Working through an antibody Fv against a cupin domain protein, mutation by mutation

The difficulty with this site is that it asks for two kinds of chemistry at once. Part of it is greasy, a run of valines and leucines on a strand with two more valines on a nearby helix, and that part wants nonpolar side chains. Around it sit acids, arginines and loop residues with exposed backbone, which want charge partners and hydrogen bonds. A binder has to fill the first without stranding the second. The target is a cupin domain-containing protein from Alphaproteobacteria, and the binder is an antibody Fv, with heavy chain (HC) and light chain (LC) variable domains.

Everything here, structures and outcomes alike, was computed; nobody has measured whether any of these proteins bind.

Target sequence: MFVALALAAAQTAVPADLDAVVAAPRNHVVLLENDEVRVLQVTVAPGETEAIHEHRWPSVIHIQSWQPAEDVRYAVRNGRMVELSRTALPAGAPPPAIWSPREEPHAITNKGSAPFRLFRVELKRPPR

Starting binder, HC then LC: VH: EVKLVESGGDLVKPGGSLKLSCAASGFTFSSHYMSWVRQTPDKRLEWVATITPDGDRKYYPDSVKGRFTISRDNAKNTLYLQMSSLKSEDTAMYYCARGSVTSYRTLDYWGQGTTVTVSS VL: DIELTQSPSSLTVTAGEKVTMSCKSSQSLDSADGSVKFLTWYQQKPGQPPKLLIYWASTRYSGVPDRFTGSGSGRDFTLTISSVQAEDLAVYYCQNNFNVHLTFGAGTKLELK

Backbone model:
């Protein structure tokens, strides 16, 4: 009963493509793309939760505007998206530049009253 | 300056196959999403396929999925559309179109098109 | 898929007149911060391929005369030609560039008297 309720509450159709610009296009605006890099303006409005998406390339991230936020990670189980974890992002301001590995399916919720914004440079050919 | 030249359009019978080509010049081909868009006899525009700059991802509407394959050769600056199991409703002018690097999924240059006619 | 409904299907006007045409989307085309509207306009003159006219709902493509103005947000978009010229005889199409499944409106045909 408890497991069945959790599966029903977490049941979400799996998108055919979880790429950030396909699955969450309102939050991931492409500024530049070629066969080496893709540059994204990422914005999550106050109180907004992104659609579930992944980041298939490692990235250099520039933090533009930091807000209290929650990161929820998902997995596909039995053809459905299932919540795996829910983590509050650190309260303090992060470094202005961050390295991010590939990210499994996730969604950010902006808990703040101003936009959560970052600039993401995705590297299609990671350094060896 | 920018040039897209489609070729390979022909008259084919239902169930037949055809491969379209688009020769690109005047820009850095490998930096652009590329698409095929068709215009049917009633003048409606219908998106047919899109390929990422690196060729890693390909996207199709349900009407052609499983029958059409988009591909690119960045060394030859050439875009392709392999069509199979052709139907009368595939009759159209097929355009090769370049994706904008500034406005994602906007097609900022279109070729002159190549005509595909499917009839028995 | 996002459905785009254009109206009217055709317009007949005299050169120098102002014209306005509509494109309505089945869902919002706004980015999260509202800075981008994922709606594109194309112009197709007789015997020619479509040409990019307006992107991000309101930004004119290079070389497009300032008599062409795109506007709107959310689900409702308009293209306005402030003083129609003879060379503006064309069909005008809107396109959704919000998601990977690109869709086009059926077009608005502009004719001159």
């Amino acid at each position: 009963m408890f497991v069945a309720l959790a599966l029903a509450a977490a049941q979400t159709a799996v998108p055919a493509d979880l790429d950030a610009v396909v699955a969450a296009p309102r939050n991931h605006v492409v500024l530049l793309e070629n066969d080496e890099v893709r540059v994204l303006q990422v914005t999550v409005a106050p109180g907004e939760t992104e659609a579930i998406h992944e980041h298939r390339w490692p990235s250099v991230i520039h933090i533009q505007s930091w807000q209290p936020a929650e990161d929820v990670r998902y997995a596909v189980r039995n053809g459905r998206m299932v919540e795996l974890s829910r983590t509050a992002l650190p309260a303090g301001a992060p470094p202005p530049a961050i390295w991010s590995p590939r990210e499994e399916p996730h969604a950010i919720t902006n808990k703040g009253s101003a936009p959560f914004r970052l600039f993401r440079v995705e590297l299609k050919r990671p350094p060896r | 300056e920018v040039k897209l030249v489609e070729s390979g359009g022909d008259l084919v019978k239902p169930g037949g196959s055809l491969k379209l080509s688009c020769a690109a010049s005047g820009f850095t081909f490998s930096s652009h999403y590329m698409s095929w868009v068709r215009q049917t006899p009633d003048k409606r525009l219908e998106w047919v396929a899109t390929i990422t700059p690196d060729g890693d991802r390909k996207y199709y509407p349900d009407s052609v999925k499983g029958r059409f394959t988009i591909s690119r050769d960045n060394a030859k600056n050439t875009l392709y559309l392999q069509m199979s199991s052709l139907k009368s409703e595939d009759t159209a002018m097929y355009y090769c179109a370049r994706g904008s690097v500034t406005s994602y999924r906007t097609l900022d240059y279109w070729g002159q098109g190549t005509t595909v006619t499917v009839s028995s | 898929d996002i459905e785009l409904t254009q109206s009217p299907s055709s317009l007949t006007v005299t050169a120098g007149e102002k014209v306005t045409m509509s494109c309505k989307s089945s869902q919002s085309l706004d980015s999260a911060d509202g800075s981008v509207k994922f709606l594109t306009w194309y112009q197709q003159k007789p015997g020619q391929p479509p040409k990019l006219l307006i992107y991000w709902a309101s930004t004119r493509y290079s070389g497009v005369p300032d008599r062409f103005t795109g506007s709107g947000s959310g689900r409702d978009f308009t293209l306005t030609i402030s003083s129609v010229q003879a060379e503006d005889l064309a069909v005008y199409y809107c396109q959704n560039n919000f998601n990977v499944h690109l869709t086009f409106g059926a077009g608005t045909k502009l004719e001159l008297k």

Numbering simply runs along each chain as shown, so it won't match the usual antibody schemes. "The template" below means the best design so far, and each variant was built on it and compared with it.

In the starting model, HC Y104 sat against target V21 and V30, while HC R105 reached the backbone of V21 with its side chain. HC R57 formed a salt bridge with target D17, HC Y59 hydrogen-bonded to the same aspartate, and HC D56 paired with target R56. HC Y33 met E33 on the target, and HC S31 lay on N34. On the other side, LC D30 and A32 made hydrogen bonds to target R26 through their backbones, LC F98 covered P25 and R26, and LC D33 paired with R117. LC V36 and V100 rested on V29 and V22.

The first variant carried one mutation in CDR-H3, HC V101->Q. Predicted binding improved over the template. V101 had only brushed target L31, L32 and E33. With Q101 in place, the backbones of this residue and E33 were modelled hydrogen-bonding to each other. HC R57 also gained packing against D17, while the LC D30 backbone bond to R26 dropped out. A plausible reason is that a polar side chain is more at ease than valine next to an acid. Q101 went into the template.

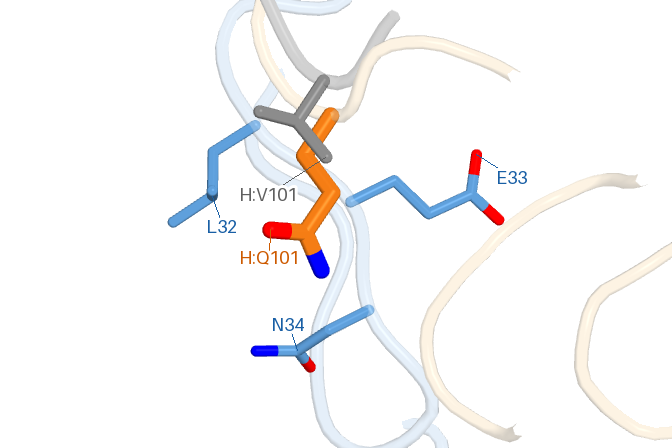
Close-up of HC V101->Q with target L32, E33 and N34; the old side chain is gray, the new one orange and the target's residues blue. These views use one predicted model apiece and draw its polar contacts as dashes; a bond that most other predictions lack is treated as absent in the text.

Next came LC S31->D, in CDR-L1. With this mutation, the predicted hold of the binder on the target was about unchanged. S31 had made slight contact with target R26 and V29, and D31 settled more firmly against V29. Against that, the model lost the backbone pairing between HC Q101 and E33, the packing of HC R57 on D17, and a hydrogen bond from LC D33 to T43. The likely reading is that one extra contact with a valine, which offers a carboxylate no polar partner, was offset by those losses. The template stayed as it was.

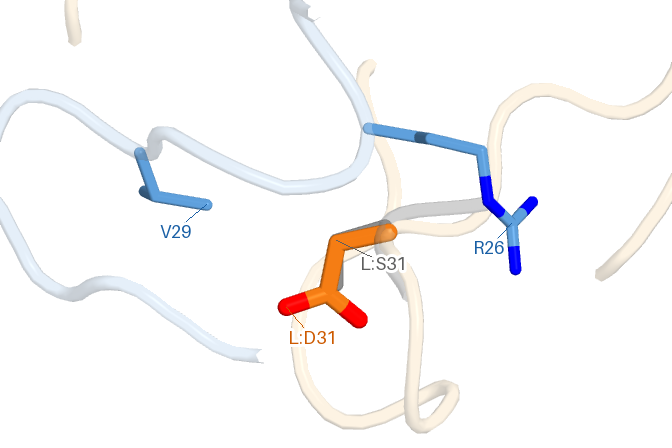
Close-up of LC S31->D with target R26 and V29.

Two CDR-H1 mutations were then made together, HC S30->Y and HC Y33->L. The double mutant should bind the target about as well as the template does, by prediction. Y30 packed on target D35, which S30 had hardly met. L33 still lay against E33 but gave up the hydrogen bond that Y33 had made, as expected of a side chain with no polar group. HC Y104 picked up a hydrogen bond to E33 and, like HC P53, packed on it. In exchange, the HC D56 salt bridge with target R56, the R57 packing on D17 and the Q101 backbone pairing all disappeared. Neither mutation was kept.

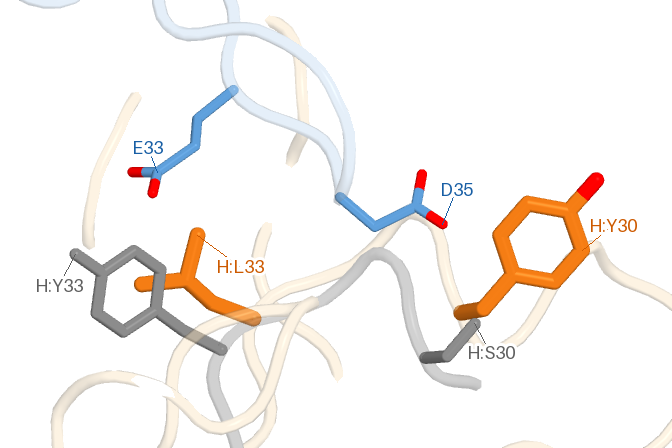
Close-up of HC Y33->L and HC S30->Y with target E33 and D35.

The following variant paired HC Y59->F, in CDR-H2, with LC S31->R. Predicted binding verdict for the pair: much worsened. In the template, Y59 hydrogen-bonded to target D17, and S31 grazed R26 and V29. The variant gave no pose that could be trusted, so its new contacts can't be read. Phenylalanine lacks the hydroxyl that Y59 used, which may be part of the trouble, but the arginine arrived at the same time and the two effects can't be separated. The template didn't change.

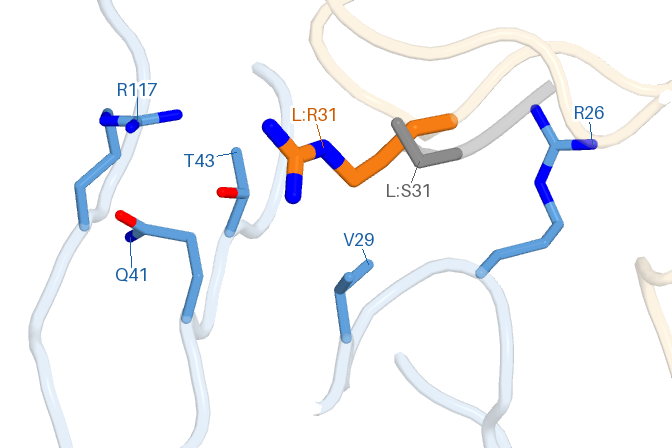
Close-up of LC S31->R with target R26, V29, Q41, T43 and R117.

LC S35->T, in CDR-L1, and LC F98->L, in CDR-L3, were tried as a pair. After these mutations, the binder is predicted to bind more tightly than the template. L98 covered the same target residues as F98 had, P25 and R26, and position 35 had no steady contact with the target before or after. Elsewhere, the LC S28 backbone gained a hydrogen bond to R26, while LC A32 lost its packing on R26 and HC R57 its packing on D17. These contacts don't clearly explain the gain, and nothing shows which mutation brought it. Both were carried forward.

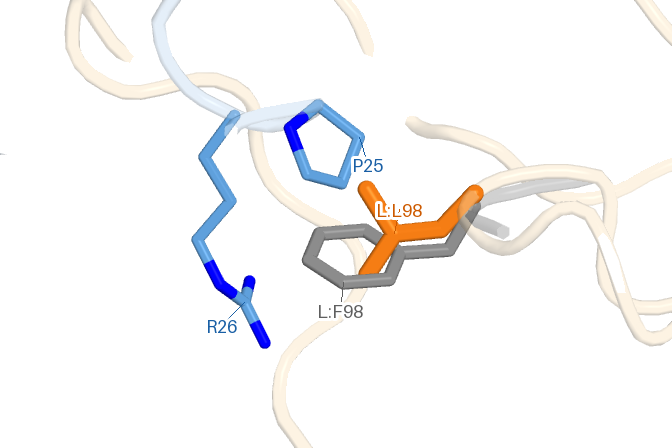
Close-up of LC F98->L with target P25 and R26.

Four mutations came next: HC Y33->N, HC Y104->F, LC S31->D again, and LC W56->Y in CDR-L2. Predicted binding improved over the template. N33 kept a hydrogen bond to target E33 but not the packing of the tyrosine. F104 covered V21 and V30 just as Y104 had, and D31 again lay on V29. Y56 touched V29 and V30 only lightly, much as W56 had touched V30. HC P53 now packed on D35. My inference is that N33 is acceptable because a small amide can still satisfy the acid, but the gain belongs to the set, not to any one member. All four joined the template.

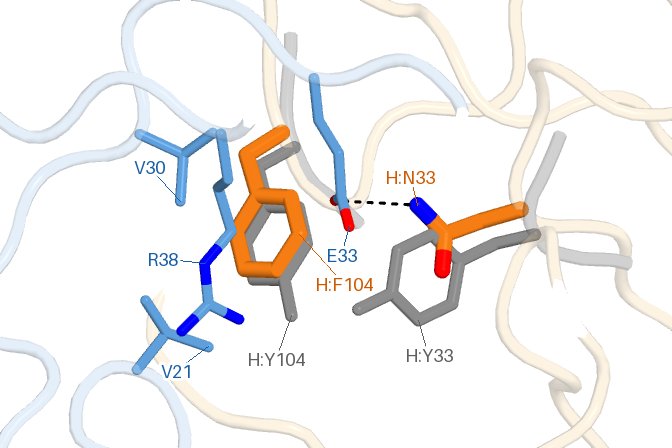
Close-up of HC Y104->F and HC Y33->N with target V21, V30, E33 and R38.

HC S30->A was a single mutation. With it, the predicted hold on the target stayed about the same. S30 had been hydrogen-bonded to target D35, whereas A30 had no polar side chain to offer and made only slight contact. That bond therefore seems to be worth little in the prediction, perhaps because the serine and the aspartate do as well with water. The serine stayed.

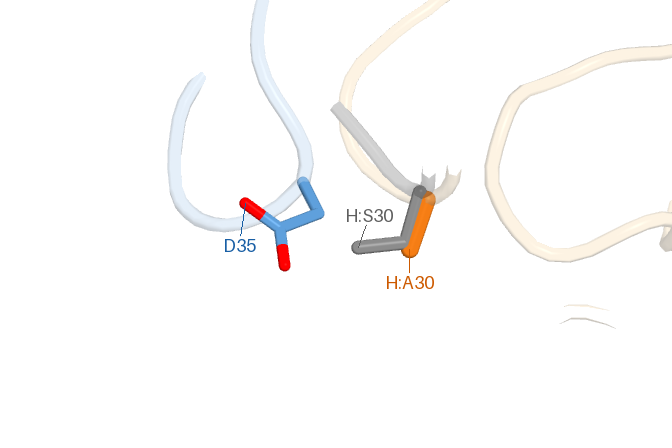
Close-up of HC S30->A with target D35.

Another set of four combined HC S31->T, HC T102->N, HC F104->I and LC L98->Y. This mutant should bind the target far less avidly than the template, according to the prediction. Yet many contacts looked intact. T31 stayed on N34, I104 on V21 and V30, and Y98 on P25 and R26, while N102 even gained a side-chain hydrogen bond to the backbone of L31. What went missing were the backbone hydrogen bonds from LC S28 and D30 to R26. Losing them may have hurt, but the contacts don't account for so large a drop, and no single mutation can be blamed. None was adopted.

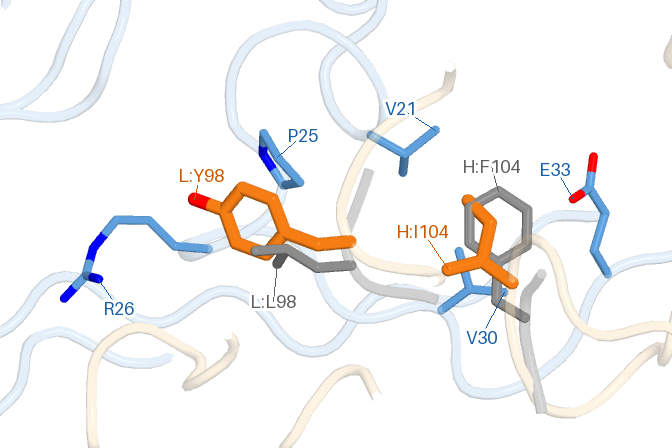
Close-up of HC F104->I and LC L98->Y with target V21, P25, R26, V30 and E33.

HC P53->L, in CDR-H2, was tested alone. Predicted binding verdict: improved. P53 had packed only on target D35, and L53 spread over E33, N34 and D35. The larger, more flexible nonpolar side chain probably covers more of this stretch, and since nothing else was altered, the predicted gain can be assigned to this position. L53 became part of the template.

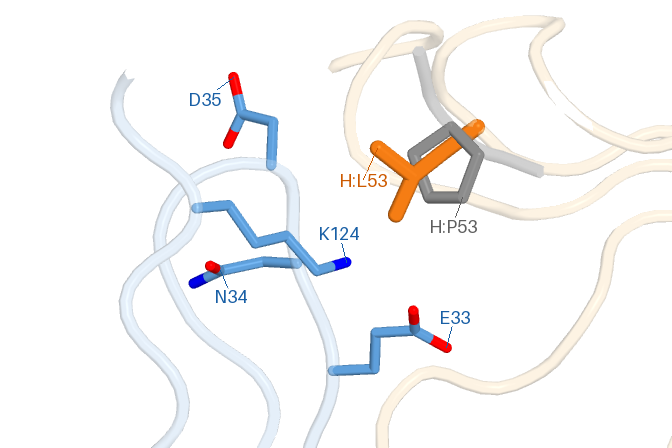
Close-up of HC P53->L with target E33, N34, D35 and K124.

Then four heavy-chain mutations were combined: HC S30->D, HC L53->R, HC F104->I and HC R105->P. After these, the binder is predicted to bind much more loosely than the template. No dependable pose came out, so only the old contacts can be discussed: L53 on E33, N34 and D35, F104 on V21 and V30, R105 bonded to the backbone of V21, and S30 lightly touching D35. Proline at 105 has no side-chain group to replace the arginine's hydrogen bond, which is one likely cost among several possible ones. The template stood.

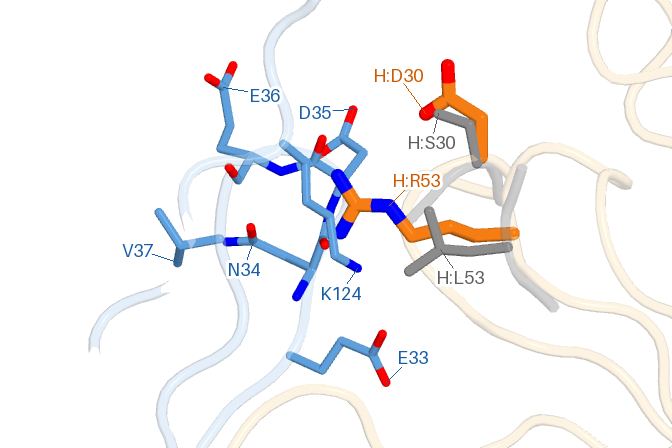
Close-up of HC L53->R and HC S30->D, the variant laid onto the template's pose, with target E33, N34, D35, E36, V37 and K124.

The next set was HC L53->V, HC T102->E, HC R105->I and LC L98->R. Predicted binding deteriorated sharply versus the template. Again the model couldn't place the variant reliably. The template's R105 bond to the V21 backbone is something isoleucine can't make, and that may have contributed. L53 and L98 had also been packing, on E33, N34 and D35 and on P25 and R26 respectively, and T102 had grazed V30, L31 and L32, so the share of each mutation is unknown. All four were dropped.

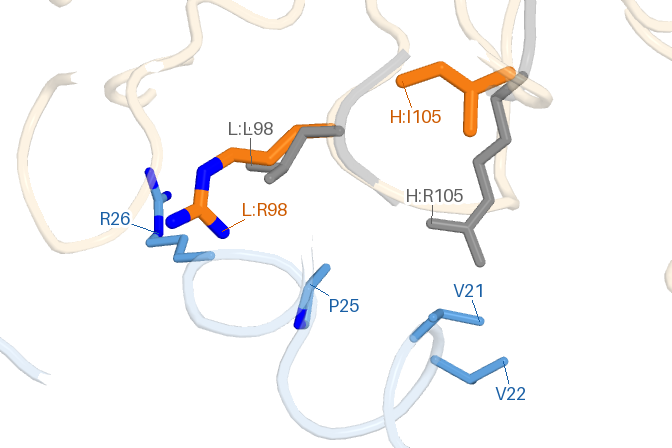
Close-up of LC L98->R and HC R105->I, the variant laid onto the template's pose, with target V21, V22, P25 and R26.

HC Y59->L was grouped with three light-chain mutations, LC L29->M, LC D31->I and LC L98->F. With this set, the predicted hold of the binder on the target loosened greatly, and no reliable pose was found. Y59 had hydrogen-bonded to D17 and packed on D17 and V22. Leucine could supply grease for the valine but no polar group for the aspartate, a reasonable suspect though not an isolated one. LC L29 had only brushed R26, D31 had lain on V29, and L98 on P25 and R26. The template was left alone.

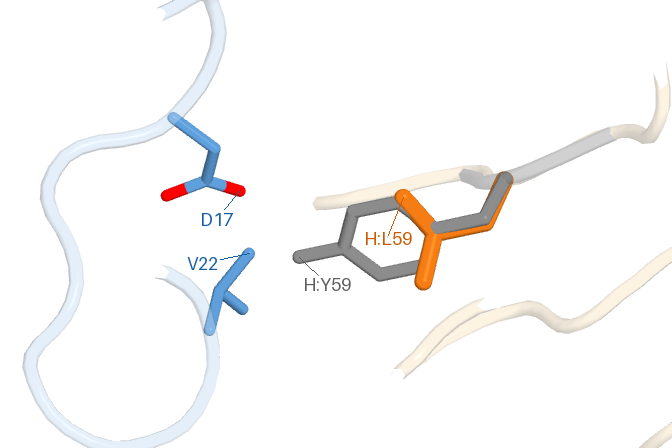
Close-up of HC Y59->L, the variant laid onto the template's pose, with target D17 and V22.

A broader set followed: HC S31->A, LC A32->V, LC D33->Q and LC Y56->R. The mutant should bind the target about as the template does, by prediction. A31 made only slight contact where S31 had packed on N34. V32 kept its backbone pairing with R26 and added packing on it. Q33 lay on target R117 but, being uncharged, no longer formed the salt bridge. The new LC R56 had no steady contact, whereas Y56 had bonded to the backbone of V30. LC Q27 gained a hydrogen bond to R26. Gains and losses may simply have offset one another. Nothing was carried over.

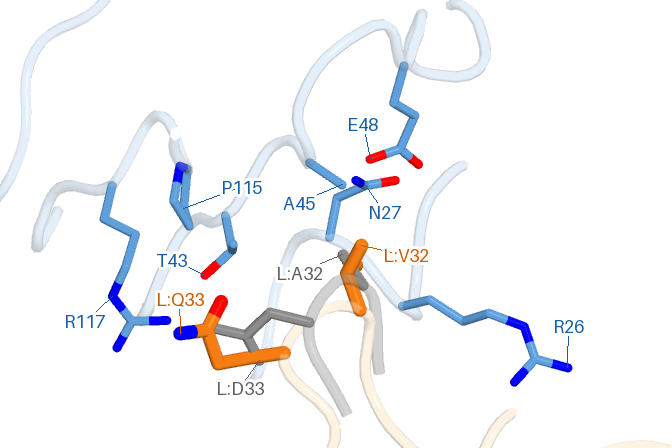
Close-up of LC A32->V and LC D33->Q with target R26, N27, T43, A45, E48, P115 and R117.

HC F104->Y put the original tyrosine back on its own. Predicted binding verdict: steady. Both rings packed on V21 and V30, and the restored hydroxyl found no partner on the target in the model, which probably explains why it added nothing. LC Q27 gained a hydrogen bond to R26 without visible benefit. F104 stayed.

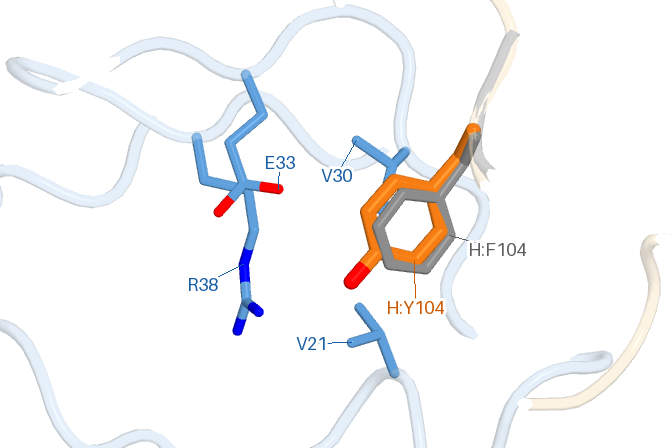
Close-up of HC F104->Y with target V21, V30, E33 and R38.

LC D31->G removed a side chain altogether. After it, the binder is expected to bind about as before. D31 had packed on V29, while G31 merely touched R26. An acid resting on a valine probably contributes little, so its loss costs little. D31 remained.

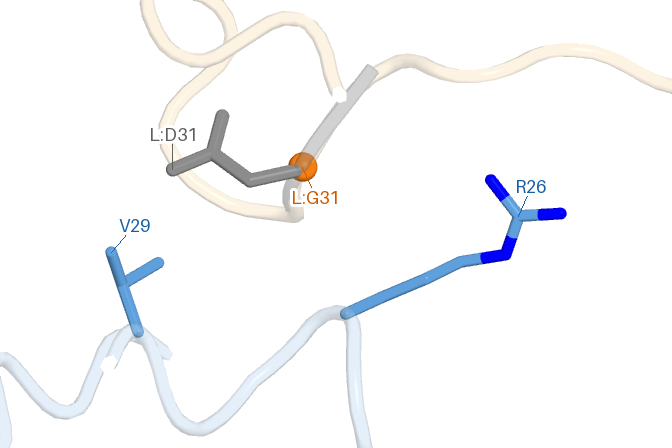
Close-up of LC D31->G with target R26 and V29.

HC R57->F was combined with LC D30->F. Predicted binding became far worse than the template's, with no trustworthy pose. R57 had held a salt bridge with D17 while packing on target R56, despite the like charge. Phenylalanine can't replace that charge, which is a likely contributor. LC D30 had bonded to R26 through its backbone, so its role is harder to judge, and the pair wasn't split. Neither mutation was accepted.

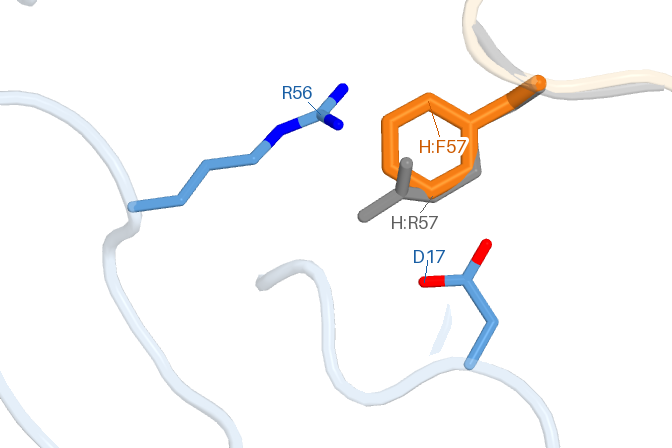
Close-up of HC R57->F, the variant laid onto the template's pose, with target D17 and R56.

That leaves the template from HC P53->L as the best design overall, predicted to bind far better than the start. It carries HC Y33->N, P53->L, V101->Q and Y104->F, plus LC S31->D, S35->T, W56->Y and F98->L.

Final binder, HC then LC: VH: EVKLVESGGDLVKPGGSLKLSCAASGFTFSSHNMSWVRQTPDKRLEWVATITLDGDRKYYPDSVKGRFTISRDNAKNTLYLQMSSLKSEDTAMYYCARGSQTSFRTLDYWGQGTTVTVSS VL: DIELTQSPSSLTVTAGEKVTMSCKSSQSLDDADGTVKFLTWYQQKPGQPPKLLIYYASTRYSGVPDRFTGSGSGRDFTLTISSVQAEDLAVYYCQNNLNVHLTFGAGTKLELK

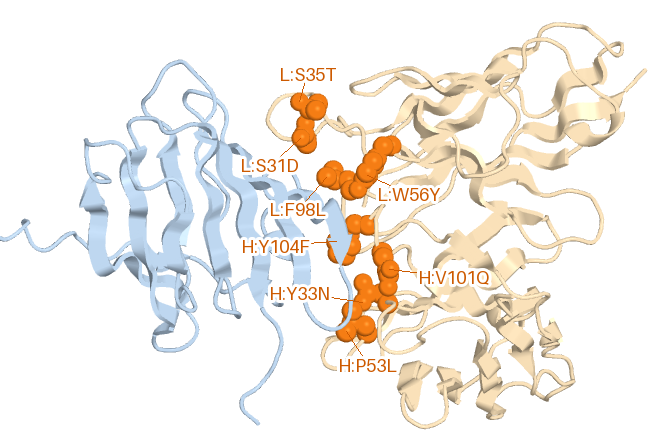
The whole final complex, with the target pale blue, the binder pale orange, and the side chains that differ from the start shown as orange spheres.

So what do the predictions favor here? On the heavy chain, keep a positive charge at 57 for D17 and a tyrosine at 59 for D17 and V22. Keep R105 for the V21 backbone. Every variant that changed one of these three was predicted to do far worse, though always with other mutations present. At 104, use an aromatic on V21 and V30: F and Y came out level, and both sets containing isoleucine fared far worse. The clearest single-mutation lessons are leucine over proline at 53, across E33 to D35, and glutamine over valine at 101, beside E33. Position 33 suits a side chain that can hydrogen-bond to E33, though leucine was tolerated in one pair.

On the light chain, leucine at 98 suits P25 and R26, and the backbone around 28 to 32 serves R26. D33 pairs with R117, but a set containing glutamine there held steady, so that charge looks helpful rather than essential. HC 30 and LC 31 are forgiving of small side chains and look like poor places to expect gains. What to avoid is stripping the polar groups that face D17 and the V21 backbone, or changing several anchoring residues at once.